Sequence edits in a minibinder against peptidylprolyl isomerase

The target was a peptidylprolyl isomerase.

Target sequence: MKLLYLLPFLLSSAVAADLQIETVHAVQCDTTAQAGDLVSVHYSGFLEDGTKFDSSYDRNSPLSFKLGSGQVIKGWDQGIVGMCPGEKRKLTIPPELGYGSRGIGPIPANAVLIFDTELVDIAGLPKDEL

Starting binder sequence: SPYYFGFYYPLFGAGLEKMSEEFLEEIFEVIYEFREKGKSLEEVIAKLKKIVEDEDEDAKEMYEIIVKQLKKEDKDRKKKEKQ

Here is the predicted structure of the unmutated complex.
Amino acid sequence: MKLLYLLPFLLSSAVAADLQIETVHAVQCDTTAQAGDLVSVHYSGFLEDGTKFDSSYDRNSPLSFKLGSGQVIKGWDQGIVGMCPGEKRKLTIPPELGYGSRGIGPIPANAVLIFDTELVDIAGLPKDEL
Amino acid sequence: SPYYFGFYYPLFGAGLEKMSEEFLEEIFEVIYEFREKGKSLEEVIAKLKKIVEDEDEDAKEMYEIIVKQLKKEDKDRKKKEKQ
Repeated sequence: MKLLYLLPFLLSSAVAADLQIETVHAVQCDTTAQAGDLVSVHYSGFLEDGTKFDSSYDRNSPLSFKLGSGQVIKGWDQGIVGMCPGEKRKLTIPPELGYGSRGIGPIPANAVLIFDTELVDIAGLPKDEL
Repeated sequence: SPYYFGFYYPLFGAGLEKMSEEFLEEIFEVIYEFREKGKSLEEVIAKLKKIVEDEDEDAKEMYEIIVKQLKKEDKDRKKKEKQ
């Protein structure tokens, strides 16, 4: 009886991540982005119909944030972990890992979000010191 | 609304759910003024500070994050202009 109760709980935990991650441009590196890192990310965001609602490229300034801290939507905190600088990923984010049932601006309620992402930098890595 | 373009949409995960649409629209408008209307960084920061001064700690945390991003964006824009 207790074993059957635990099995549904474990299966529920295993299904919680509904994020799709596609590596568009792979990079090999010694140090990958991890929770707690200050990262800089270039991105373009799209709705399922292809409507672009935002891009850091349009303002020539990557977005900087503390990875894994809840400063960004859950799909980003999950989907950027493990990236090398220069790596590009396409993230297809279900609404539960985005803005959920709330619309904001051009993003409707229950939206699936598609982000093209590029990891530009992990703070504290040597790049310009030499 | 033109105010929604260029907002830092990946930001504010769970905290954004707690904020009114009217409050967020004020923030969007100020960011739009910085990017599209040529308002100075100092003027924009002063407006953002006024918008959040009577708000809760989540809104004030949002202010600090936005100000940090705007400062970085301003620095990056000025660096490109000097190339």

All structures and binding changes described here were predicted by computation, and none was measured.

The first step combined p.Phe12Leu and p.Glu73Trp, and in their presence predicted binding appeared diminished. In the binder's loop, Phe12 had made a backbone hydrogen bond with target Gln71, whereas leucine only grazed target Tyr99 and Ile104. In the binder's third helix, Glu73 had formed a salt bridge with target Arg59, which uncharged tryptophan could not replace. Either loss may have mattered, and the starting design remained the parent sequence.

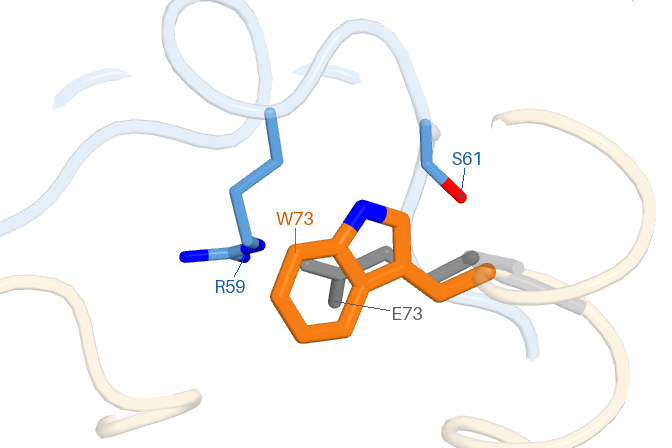
The p.Glu73Trp edit beside target Arg59 and Ser61, with the old side chain in gray, the new one in orange and target residues in blue. In every panel, a dashed line is a polar contact in that particular model; the text counts only contacts that most of the models share.

Relative to the parent sequence, p.Phe5Tyr made the modelled interaction stronger. Phenylalanine at this loop position had only brushed target Lys52 and Phe53. Tyrosine settled against both and against target Asp54, and formed a hydrogen bond to target Asp58. Its hydroxyl probably anchored the ring and steadied the loop, since binder Gly6 also gained a backbone hydrogen bond with target Phe53. The edit was carried forward.

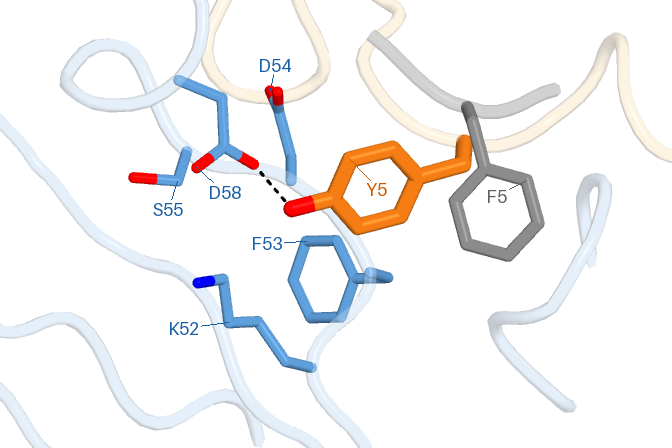
The p.Phe5Tyr edit with target Lys52, Phe53, Asp54 and Asp58.

The p.Pro10Phe variant was expected to bind far more weakly than the parent sequence. Binder Pro10 had nestled among target Tyr43, Leu63, Trp76 and Phe115, its backbone hydrogen bonded to that of target Ile73. Of these partners, phenylalanine kept only Leu63. The largely aromatic pocket apparently suited proline's compact ring much better than a projecting phenyl group, and the edit was dropped.

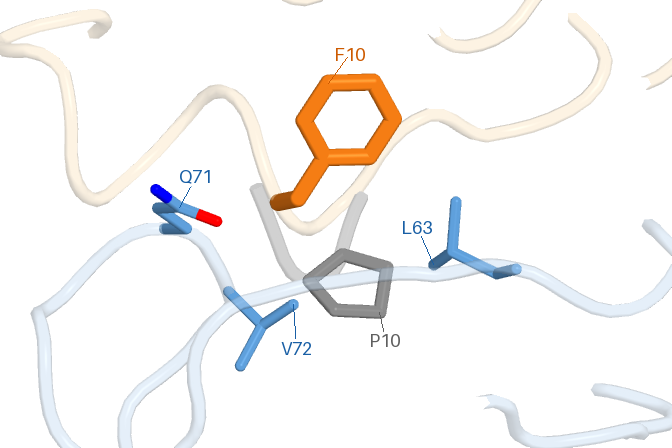
The p.Pro10Phe edit near target Leu63, Gln71 and Val72, with the old binder laid onto the new pose.

Together, p.Tyr8Ser and p.Leu16Tyr were predicted to be roughly neutral for binding. Binder Tyr8 had rested on target Arg59 and Leu63, while serine hydrogen bonded to Arg59 and, through its backbone, to target Asp54. Farther along the loop, binder Tyr16 kept leucine's contacts with target Tyr99 and Ile104 and added a hydrogen bond to the Tyr99 backbone. The new polar contacts brought no net advantage, and neither edit was kept at this step.

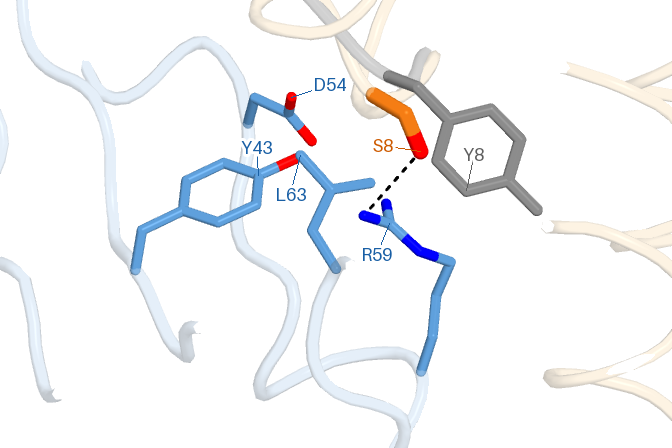
The p.Tyr8Ser edit with target Tyr43, Asp54, Arg59 and Leu63.

Swapped into the parent sequence, p.Phe7Arg and p.Glu73Gln severely impaired computed binding. Binder Gln73 still lay against target Arg59 and Ser61 but lacked the charge for a salt bridge. Binder Arg7, like the phenylalanine before it, hardly met the target, though it brought a possibly repulsive positive charge near Arg59. The backbone bond between binder Gly6 and target Phe53 also disappeared. The cost could not be divided between the edits, and both were discarded.

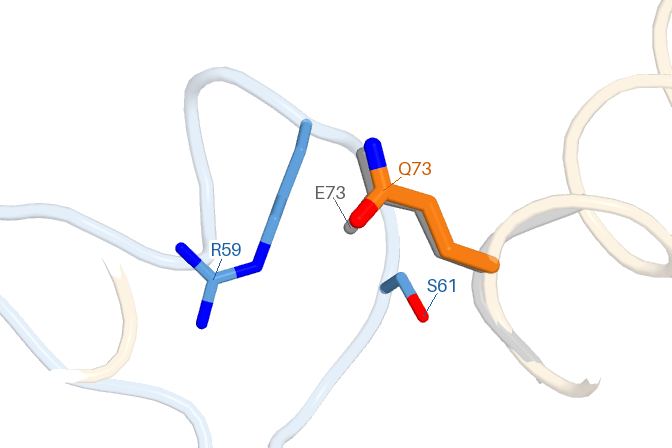
The p.Glu73Gln edit with target Arg59 and Ser61.

Introduced alone, p.Glu73Ser compromised the predicted affinity. The short, neutral serine lost the salt bridge to target Arg59 and scarcely reached target Ser61, while neighboring binder Lys72 lost its hydrogen bond to the backbone of target Pro62. This step isolated position 73 and suggested that glutamate's charge and reach were useful there. Glutamate stayed.

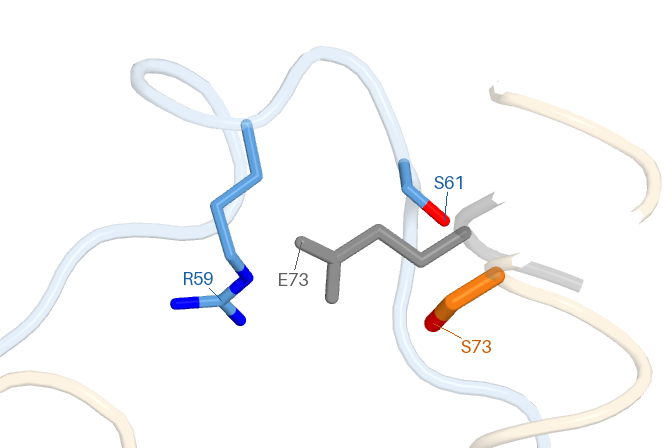
The p.Glu73Ser edit with target Arg59 and Ser61.

In the presence of p.Asp76Ser, modelled binding appeared essentially unaffected. Asp76, on the binder's third helix, had hydrogen bonded to target Ser61, whereas serine only skimmed target Arg59 and Asn60. New hydrogen bonds elsewhere, including binder Glu61 to target Gln71 and binder Lys72 to target Ser64, may have compensated. The parent sequence was retained.

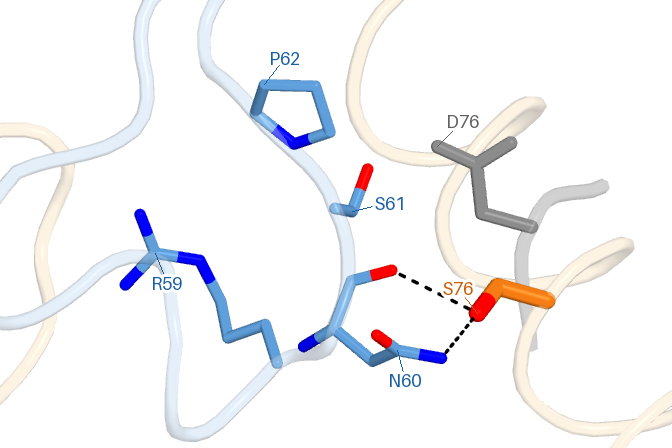
The p.Asp76Ser edit with target Arg59, Asn60, Ser61 and Pro62.

Relative to the parent sequence, p.Pro10Tyr made the predicted interaction far weaker. Tyrosine lay against target Tyr99 and Ile104, giving up proline's pocket contacts and the backbone bond with target Ile73. Binder Tyr4 and Tyr5 also lost packing. As with phenylalanine, a large aromatic side chain seemed to fit the pocket poorly and unsettle the loop, and the edit was rejected.

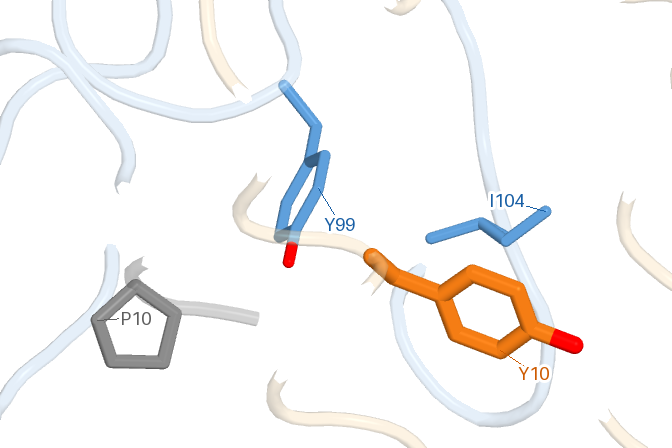
The p.Pro10Tyr edit near target Tyr99 and Ile104, with the old binder laid onto the new pose.

The variant carrying p.Tyr8Pro and p.Lys72Leu was expected to bind much more weakly than the parent sequence. Binder Pro8 made only glancing contacts where tyrosine had leaned on target Arg59 and Leu63, and binder Tyr5 and Gly6 lost their hold on target Phe53. Proline restricts the backbone and lacks an amide hydrogen, so it may have distorted the loop. However, binder Leu72 also gave up lysine's hydrogen bond to target Pro62, leaving the cause unresolved. Neither edit was kept.

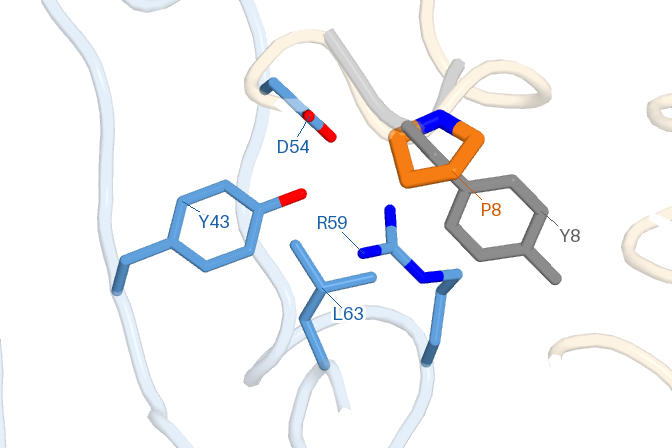
The p.Tyr8Pro edit with target Tyr43, Asp54, Arg59 and Leu63.

The pairing of p.Tyr4Phe and p.Phe12Tyr was predicted to be detrimental to binding. Binder Tyr4 had lain on target Gly105 and Pro106, but phenylalanine found no lasting contact. Binder Tyr12 rested on target Tyr99 and no longer made the backbone bond with target Gln71. Removing one hydroxyl and adding another apparently shifted the loop, with either edit possibly responsible. The parent sequence stood.

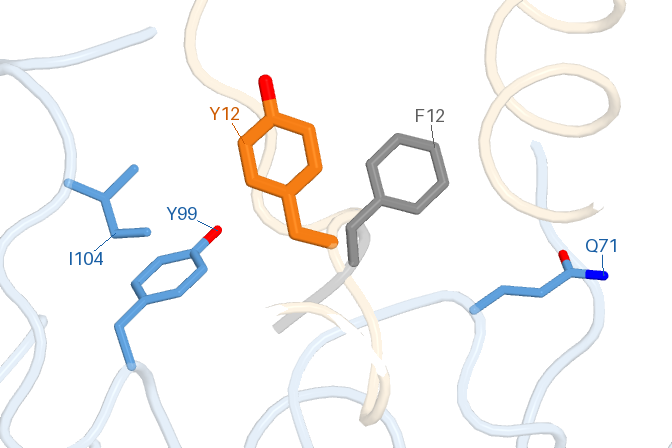
The p.Phe12Tyr edit with target Gln71, Tyr99 and Ile104.

Swapped into the parent sequence, p.Gly15Ala did not appreciably alter computed binding. Neither residue made a persistent contact with the target from this loop position, so the added methyl group seemed tolerated but had nothing to engage. Glycine was retained.

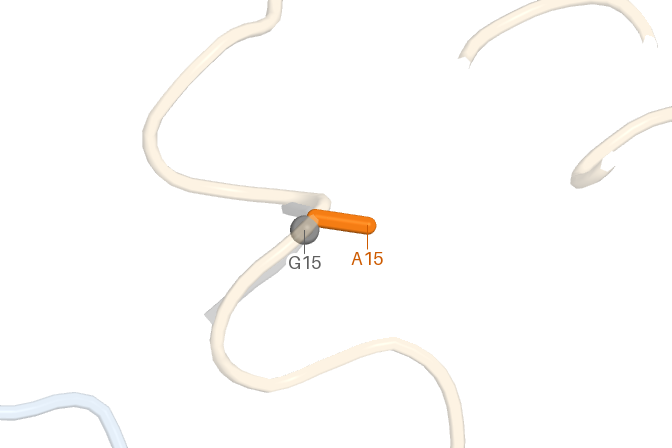
The p.Gly15Ala edit, with no target residue close enough to be drawn.

Introduced together, p.Tyr4Leu and p.Tyr5Phe lowered the predicted affinity. Binder Leu4 kept contact with target Gly105 but not Pro106. Binder Phe5 still lay on target Lys52 and Phe53 but lost its packing against target Asp54 and the hydrogen bond to target Asp58. Reversing the earlier gain at position 5 was a plausible cause, although this step did not separate the edits. The pair was set aside.

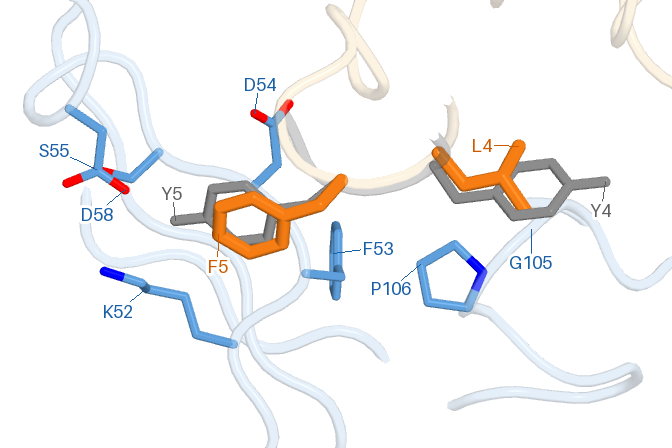
The p.Tyr4Leu and p.Tyr5Phe edits with target Lys52, Phe53, Asp54, Asp58, Gly105 and Pro106.

In the presence of p.Pro10Gln, modelled binding appeared diminished. Glutamine stayed in the pocket, kept the backbone bond with target Ile73 and added a hydrogen bond to target Tyr43. It lost contact with target Phe115, however, and binder Tyr9 let go of target Asp54. A flexible, polar side chain was probably a poor exchange for a rigid, nonpolar ring here, and proline remained.

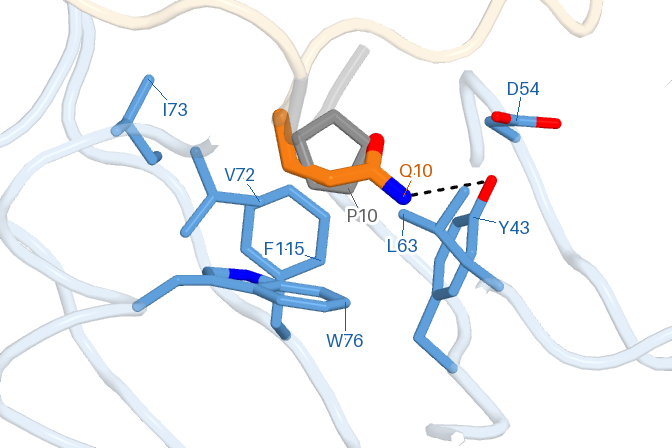
The p.Pro10Gln edit with target Tyr43, Leu63, Ile73, Trp76 and Phe115.

Relative to the parent sequence, p.Phe7Ala with p.Tyr8Ser made the predicted interaction stronger. Alanine removed a bulky ring that had scarcely engaged the target, and serine again traded packing for hydrogen bonds to target Asp54 and Arg59. Binder Glu21 gained a salt bridge with target Arg102. These contacts had also appeared in the neutral pairing of p.Tyr8Ser with p.Leu16Tyr, so they did not by themselves explain the gain. Both p.Phe7Ala and p.Tyr8Ser entered the parent sequence.

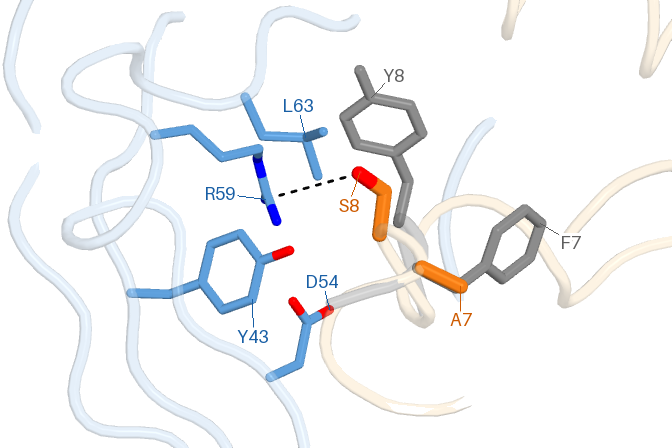
The p.Phe7Ala and p.Tyr8Ser edits with target Tyr43, Asp54, Arg59 and Leu63.

The p.Leu16Gln variant was expected to bind about as tightly as the new parent sequence. Glutamine preserved the packing against target Tyr99 and Ile104 and the backbone hydrogen bond to target Arg102. That arginine lost its salt bridge with binder Glu21 but gained a bond to the backbone of binder Glu17. The position seemed tolerant of different side chains, and leucine was kept.

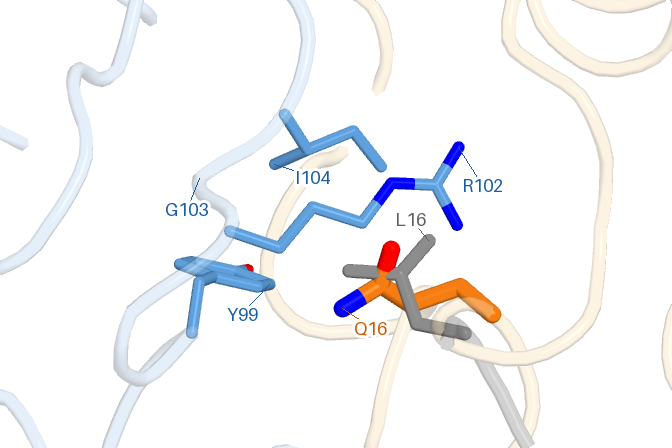
The p.Leu16Gln edit with target Tyr99, Arg102, Gly103 and Ile104.

Combined, p.Pro10Ile and p.Asp76Leu were predicted to be highly detrimental to binding. Isoleucine kept proline's pocket contacts and also reached target Val72 and Tyr99, but binder Tyr9 again lost its grip on target Asp54. Binder Leu76 could not make aspartate's hydrogen bond to target Ser61. Since losing that bond had been tolerated with serine, the removal of proline was the likelier cause, though it was not isolated. Both edits were dropped.

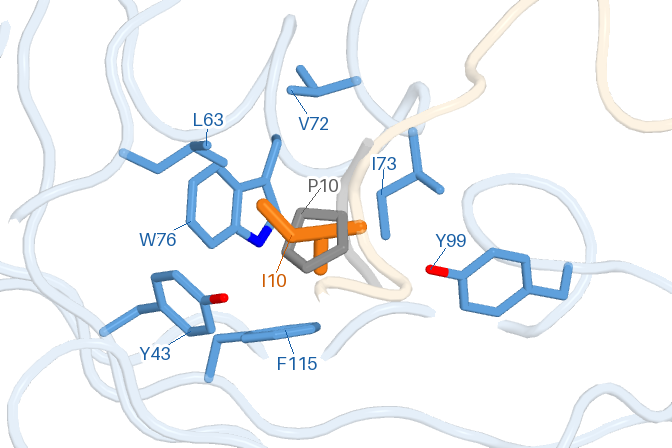
The p.Pro10Ile edit with target Tyr43, Leu63, Val72, Ile73, Trp76, Tyr99 and Phe115.

Introduced on its own, p.Tyr4Leu improved the predicted affinity. Tyrosine had rested on target Gly105 and Pro106, whereas leucine only brushed these and target Phe53. Binder Tyr9 gained contact with target Gly105, but the contacts did not clearly explain the improvement. The result pointed to p.Tyr5Phe as the liability when the two edits were paired, although the parent sequence had since changed. The edit was carried forward.

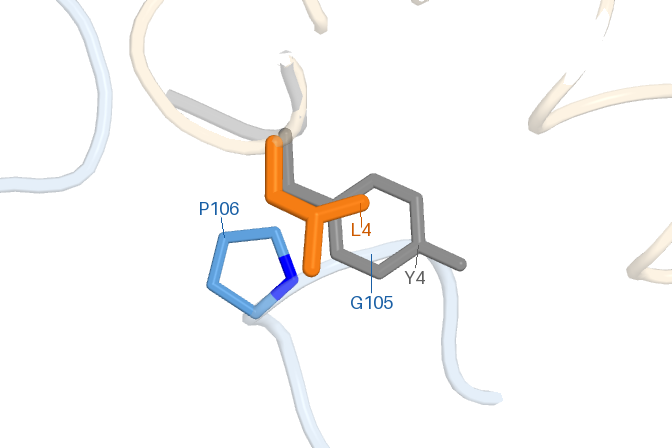
The p.Tyr4Leu edit with target Gly105 and Pro106.

The best design overall carried p.Tyr4Leu, p.Phe5Tyr, p.Phe7Ala and p.Tyr8Ser. It was predicted to bind far better than the starting design, and its interface was modelled with confidence.

Final binder sequence: SPYLYGASYPLFGAGLEKMSEEFLEEIFEVIYEFREKGKSLEEVIAKLKKIVEDEDEDAKEMYEIIVKQLKKEDKDRKKKEKQ

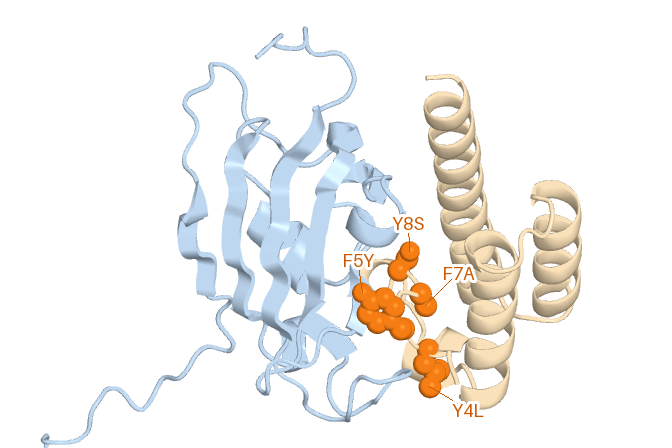
The whole final complex, with the target in pale blue, the binder in pale orange and side chains that differ from the start as orange spheres.

Against this target, the predictions favored a binder loop that seated Pro10 in the pocket formed by target Tyr43, Leu63, Trp76 and Phe115. Beside it, binder Tyr9, which was never varied, spanned target Phe53, Asp54 and the loop from Ile104 to Ile107. Binder position 5 did better with tyrosine, whose hydroxyl could reach target Asp58. Leucine was preferred at position 4, and a small alanine at 7 together with a hydrogen-bonding serine at 8. On the third helix, the predictions favored a negatively charged glutamate at 73, facing target Arg59.

Binder positions 15, 16 and 76 each tolerated a single edit without predicted benefit. The predictions argued against replacing binder Pro10, especially with an aromatic residue, and against removing the hydroxyl at position 5 or the charge at 73. Arginine at 7, proline at 8, leucine at 72 or 76, phenylalanine at 4 and replacements of binder Phe12 were also disfavored, though each was tested only alongside another edit.